How does a small protein grip a surface that is both charged and oily? The site on this bacterial HEPN domain-containing protein mixes many acidic side chains with exposed nonpolar ones, and a binder must make up for the water it strips from any polar group it covers. The binder here is a helical miniprotein of 63 residues. All structures and binding effects below are predicted by computation, not measured in a laboratory.

Target sequence: MPGAPQDWLARAKSDLALARLPLPADAFYEDLCFHAQQAAEKALKAVYQYHGWTFRYTHDLEELVTGLERKGLAVPPEVGEAIVLTAFAWESRYPGISEPVGEEEYRDAIRHAQAVVAWAEREIGV

Starting binder: FTFAEVEEVFARLSDAGKLVVYLQARIRVRERRANGDGGVSPREVYREVLEEAYRRYFARLRR

This is the structural model for those sequences.
Amino acid sequence: MPGAPQDWLARAKSDLALARLPLPADAFYEDLCFHAQQAAEKALKAVYQYHGWTFRYTHDLEELVTGLERKGLAVPPEVGEAIVLTAFAWESRYPGISEPVGEEEYRDAIRHAQAVVAWAEREIGV
Amino acid sequence: FTFAEVEEVFARLSDAGKLVVYLQARIRVRERRANGDGGVSPREVYREVLEEAYRRYFARLRR
Repeated sequence: MPGAPQDWLARAKSDLALARLPLPADAFYEDLCFHAQQAAEKALKAVYQYHGWTFRYTHDLEELVTGLERKGLAVPPEVGEAIVLTAFAWESRYPGISEPVGEEEYRDAIRHAQAVVAWAEREIGV
Repeated sequence: FTFAEVEEVFARLSDAGKLVVYLQARIRVRERRANGDGGVSPREVYREVLEEAYRRYFARLRR
């Protein structure tokens, strides 16, 4: 979906809202963490669009963060730490590929996603 | 995946190898926090795992 930086950021906030829902019966934290990864990914892409920079359609958050750094943007350390969310883009599609996500790791995922979204908001002035 | 399978997948399928590196990094962060290292940096752990995979790959080539 091509769009203005604000459209990308709105979608990031939507994913963050979904990630923060109370865990439904029969749901898994991995499902919520998928949305945390999507929130971070879209927030980073919003920053690219704001600067008029291109990016690959990828789930790899390290690639996206590094790309911004190579363009000379100061990316806060707490945003860089969110690259660990990348694995959640694929985990829910492959049950059993890794250990289950517990509540503590889920809260860390939310903290990471929130940091990226908040930074993107500051970067693009919203 | 065994560690040998991780190295083989990483070398052949860039995206699949990245996934395995991220999964290993996630596990290592969890283990370090469980062992009392609350200051662990996930991004630094990711880079450690990736570098180890590259070193092991190059070691195999030298044999």

Each mutant is made from, and compared with, the baseline, meaning the best design so far. Changes are always in the binder, and every residue named here with a number of 56 or higher belongs to the target.

## Mutant 1: R26->I/Y46->R

R26, on the binder's second helix, lies against target F88, forms salt bridges with E91 and E105, and hydrogen-bonds to S98 and the E99 backbone. Y46, on the third helix, rests on E62 and I83. The pair of changes is predicted to impair binding severely, and no reliable bound structure emerges. Lost charge pairing and lost aromatic packing could both contribute.

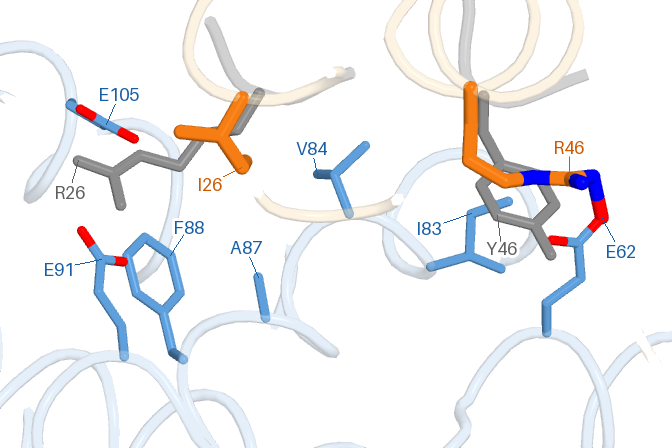
R26->I/Y46->R near target E62, I83, F88 and E105, with old side chains gray, new ones orange and target residues blue. Throughout, dashed lines are the polar contacts of just the one model drawn; some don't hold up in repeat predictions, and the text doesn't count them.

## Mutant 2: R43->W

On the third helix, R43 pairs with target E62 and E69, lies across G80, E81 and I83, and hydrogen-bonds to E81 through its backbone. The mutant is predicted to bind far more weakly, with no dependable placement on the target. Tryptophan is bulky and neutral, so it probably cannot replace a flexible cation between carboxylates.

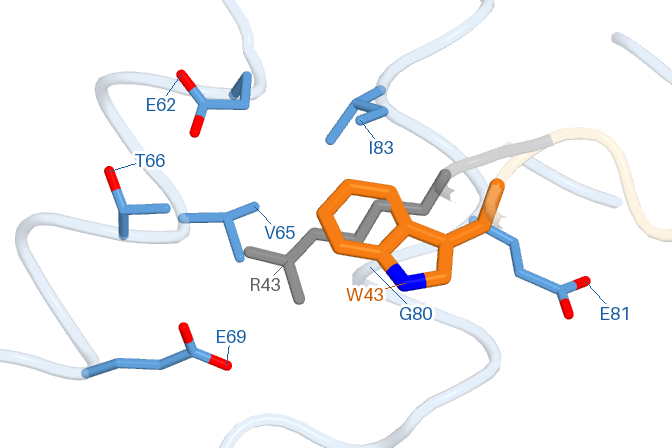
R43->W near target E62, E69, E81 and I83.

## Mutant 3: L23->E

L23, on the second helix, touches I97 and S98 in a target loop. The change is computed to be favorable and enters the baseline. E23 stays against S98 and hydrogen-bonds to the E99 backbone, while binder I27 gains contact with E99 and R26 loses its bridge to E91. A carboxylate can accept a bond from a backbone amide, which may explain why it suits even this acidic neighborhood.

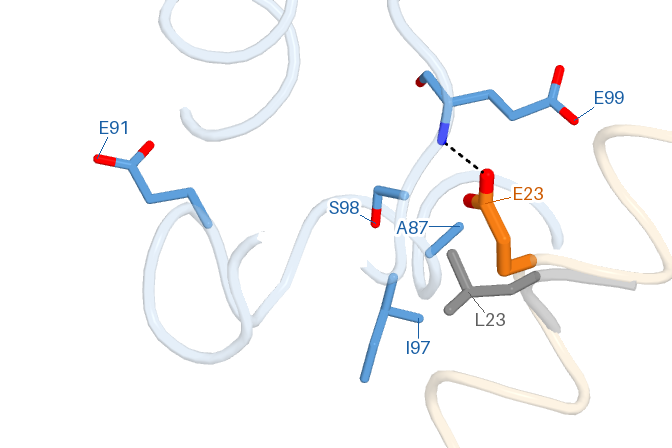
L23->E beside target I97, S98 and E99.

## Mutant 4: L19->R/R26->H

L19, on the second helix, sits among target A87, W90, Y94 and I97, while R26 engages F88, E105 and the E99 backbone. Together the changes are expected to hurt badly, and the complex cannot be modelled with confidence. Histidine, shorter and mostly neutral, probably forfeits the E105 salt bridge, though this mutant cannot separate the two changes.

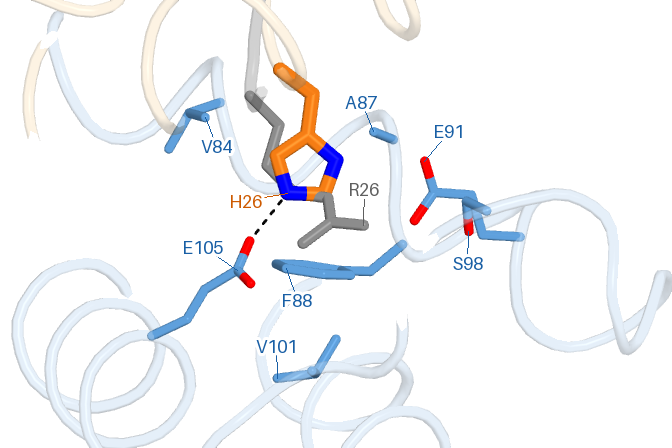
R26->H near target F88, E91 and E105.

## Mutant 5: E23->I

Binder E23 contacts target S98 and bonds to the E99 backbone. Isoleucine is predicted to impair binding. It touches I97 and S98, much as leucine does, but cannot make the hydrogen bond. Although binder Y22 gains contact with W90 and R26 with S98, the comparison suggests that a polar link to this loop is worth more than nonpolar packing.

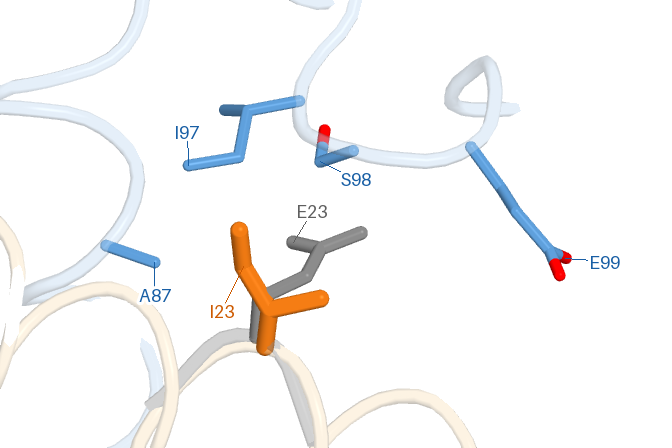
E23->I beside target I97, S98 and E99.

## Mutant 6: R26->Q/R43->Q

Binder R26 pairs with target E105, and R43 with E62 and E69. The double change is computed to be strongly unfavorable, leaving no credible bound arrangement. Glutamine can still hydrogen-bond, so charge or reach seems to matter at one or both positions.

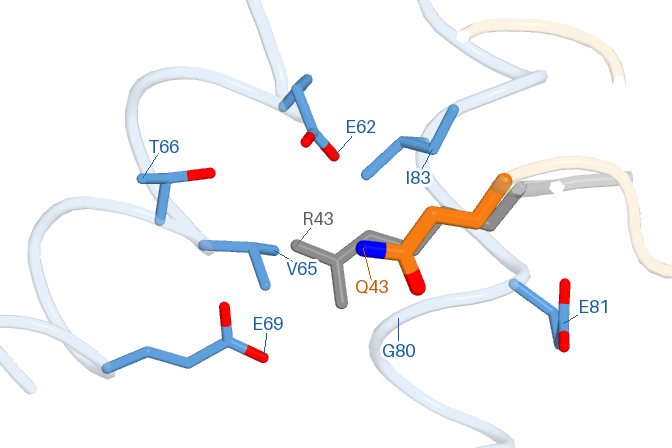
R43->Q laid onto the earlier design's pose, near target E62, E69 and E81.

## Mutant 7: Y22->E

Y22, on the second helix, lies against target D60, I83, T86 and A87 and hydrogen-bonds to D60 and the E62 backbone. With glutamate, the design is predicted to bind much more weakly, and its position on the target is unresolved. The likely cost is removing a ring from a largely nonpolar patch while putting negative charge near D60.

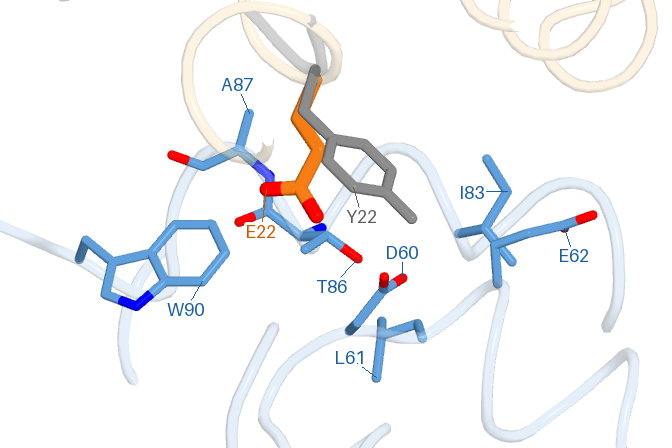
Y22->E laid onto the earlier design's pose, near target D60, I83, T86 and A87.

## Mutant 8: L19->R/Y46->F

Binder L19 contacts target A87, W90, Y94 and I97, and Y46 covers E62 and I83. The combination is predicted to improve binding, and both changes are carried forward. R19 lies against W90, and F46 keeps the tyrosine's partners. Arginine may interact well with the indole ring, and the tyrosine hydroxyl appears dispensable, but neither change can be credited alone. The result also points to R26->H as the likelier problem in mutant 4.

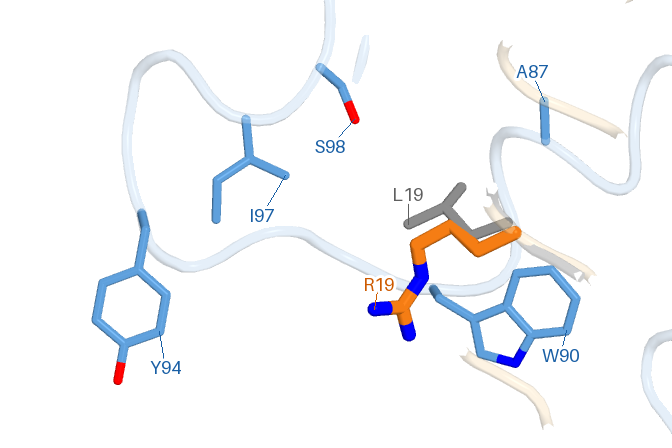
L19->R near target W90, Y94 and I97.

## Mutant 9: R47->K

R47, on the third helix, only grazes target E62. Predicted binding is essentially unchanged, so the baseline keeps arginine. Lysine brushes E62 just as lightly, and preserving the charge at so marginal a contact probably disturbs little.

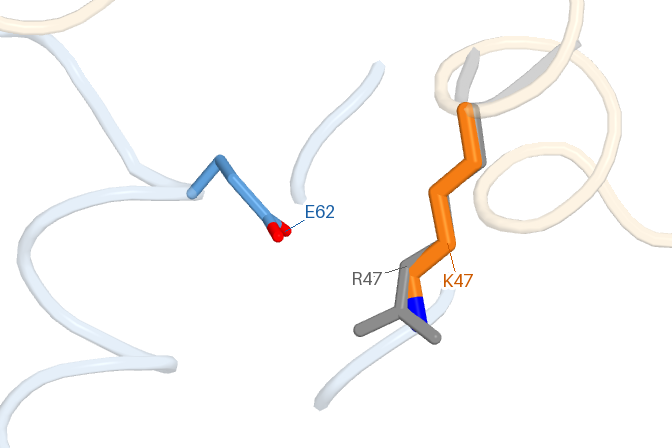
R47->K beside target E62.

## Mutant 10: E7->P/Y22->W

E7, on the first helix, sits against the like-charged target E62. Y22 bonds to D60 and the E62 backbone, and its packing now extends to W90. These changes are expected to hurt greatly. P7 touches T66, and W22 covers E62, I83, T86 and A87 without the tyrosine's hydrogen bonds. Contacts also shift elsewhere: binder D15 leaves W90, while R33 reaches H112. The larger ring may displace the binder, or proline may distort its helix.

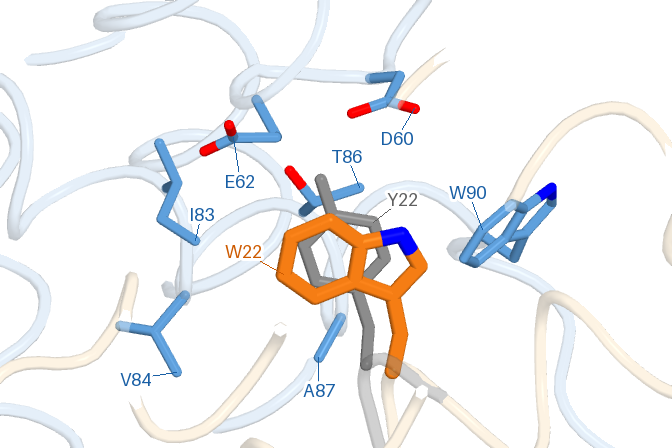
Y22->W near target D60, E62, I83 and A87.

## Mutant 11: R26->V

Binder R26 stretches over target A87 and F88 and bonds to E105 and the E99 backbone. Valine is computed to be unfavorable. It only skims V84, A87 and E105, and binder E23 and I27 lose their hold on S98 and E99. The long arginine thus appears to support its neighbors' contacts as well as its own.

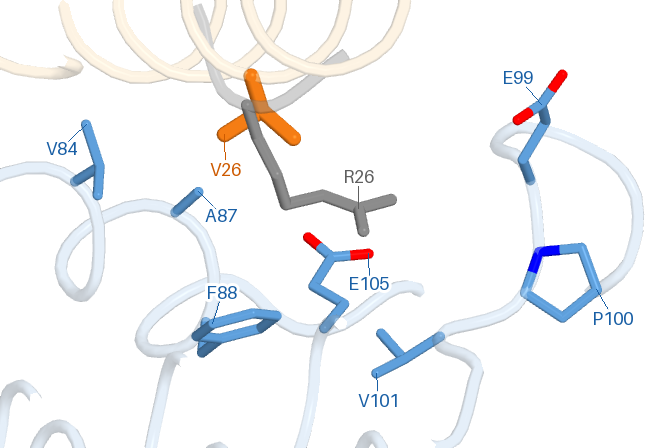
R26->V near target A87, F88, E99 and E105.

## Mutant 12: K18->H

K18, on the second helix, forms salt bridges with target D60 and E63 and touches W90, but lies close to the positive R56. The mutant is predicted to bind more weakly. H18 makes no lasting contact, although binder F10 now meets D60. The salt bridges apparently outweigh any repulsion from R56.

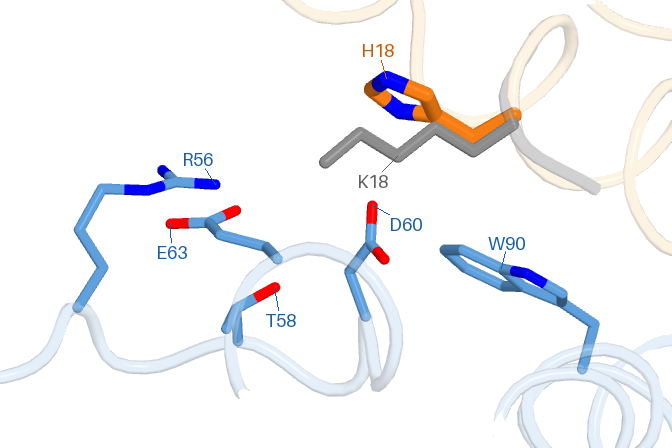
K18->H near target R56, D60, E63 and W90.

## Mutant 13: A16->E/R19->M

On the second helix, A16 has no stable partner and R19 rests on target W90. The pair is computed to be roughly neutral and is not kept. Yet E16 hydrogen-bonds to Y94, M19 contacts W90, Y94 and I97, and binder D15 gains a salt bridge to R93. The contacts do not explain why no benefit follows.

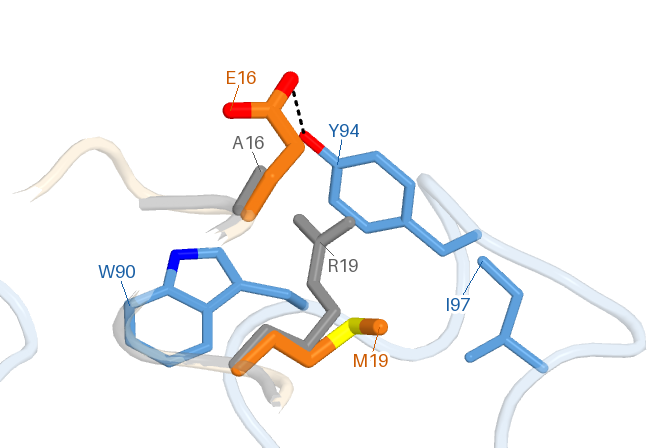
A16->E/R19->M near target W90, Y94 and I97.

## Mutant 14: R30->M/P42->H

R30, on the second helix, pairs with target E99 and E105 and bonds to the P100 backbone. P42, at the start of the third helix, fits against E81 and V84. The changes are predicted to impair binding sharply, and no trustworthy complex results. Methionine cannot form salt bridges, and histidine may fit poorly where the compact proline sits; either could be responsible.

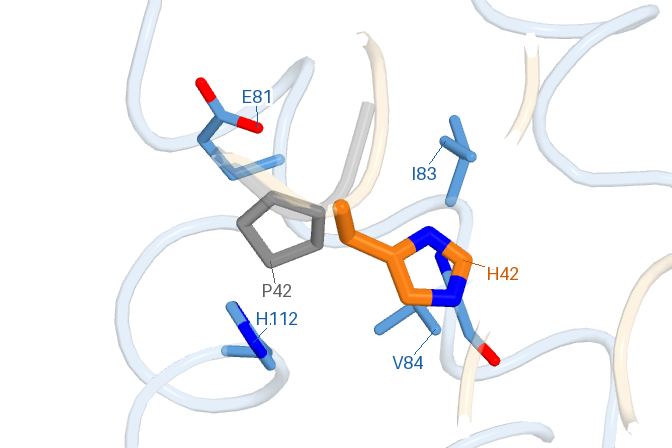
P42->H laid onto the earlier design's pose, near target E81 and V84.

## Mutant 15: A11->F/G38->E

A11, on the first helix, scarcely reaches target R56 and E63, and G38, in a binder loop, has no regular partner. This mutant is predicted to bind more tightly and becomes the baseline. F11 lies across E62, E63 and T66, its backbone hydrogen-bonds to R56, and binder E8 gains a salt bridge to R70. E38 stays out of contact. Closer engagement of the first helix is a plausible cause, though the phenylalanine is not tested alone.

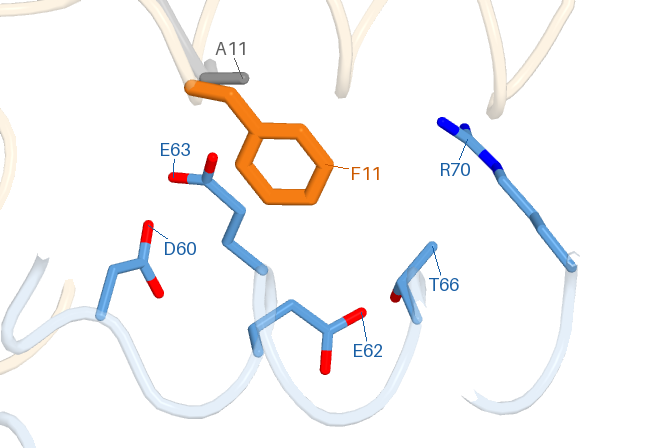
A11->F near target E62, E63, T66 and R70.

## Mutant 16: R33->K

R33, late in the second helix, forms a salt bridge with target D108. Lysine is expected neither to help nor to hurt appreciably, and arginine stays. K33 keeps the bridge while approaching the positive R111, suggesting that either cation serves here.

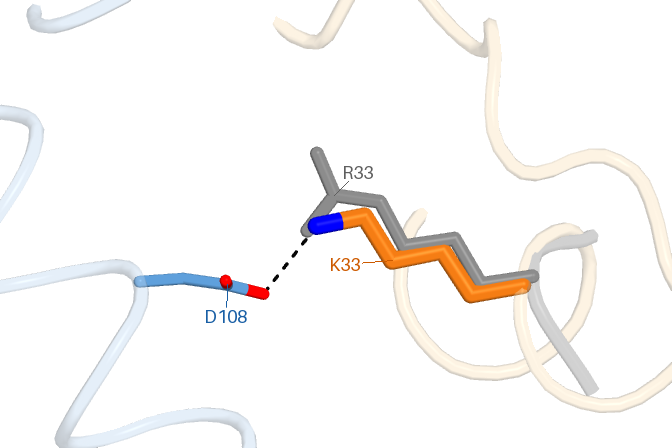
R33->K beside target D108.

## What the target wants

The best design overall is mutant 15, which carries A11->F/L19->R/L23->E/G38->E/Y46->F. It is predicted to bind far more tightly than the starting binder, and its interface is modelled with confidence.

Final binder: FTFAEVEEVFFRLSDAGKRVVYEQARIRVRERRANGDEGVSPREVFREVLEEAYRRYFARLRR

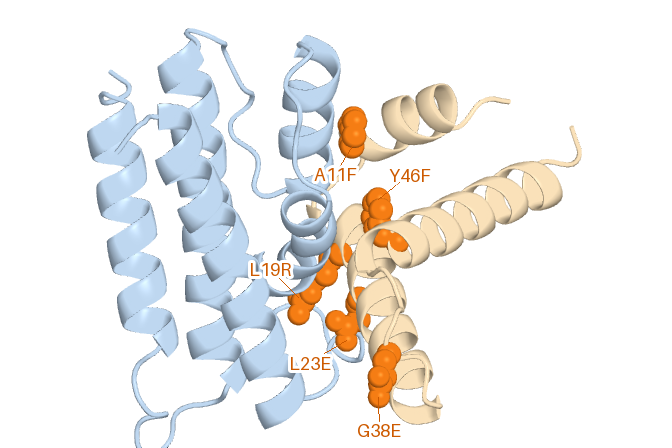
The whole final complex, with the target pale blue, the binder pale orange and side chains that differ from the start as orange spheres.

The predictions favor long, positive side chains facing the target's acids: binder K18 at D60 and E63, R26 at E105, and R43 at E62 and E69. R30 probably belongs with them, although it is changed only in a pair, and position 33 accepts arginine or lysine.

They also favor tyrosine at binder position 22, covering I83 and A87 while hydrogen-bonding to D60, and glutamate at 23, bonding to the target's loop backbone. Phenylalanines at 11 and 46 and arginine at 19 belong to favorable pairs, though their separate contributions are unknown.

The predictions argue against shortening or neutralizing the cations at 18, 26 and 43, placing an acid at 22, or using leucine or isoleucine at 23. Extra bulk and extra contacts are not enough in themselves: the side chains that appear to carry this interface pack along their length and end in a polar group matched to its partner.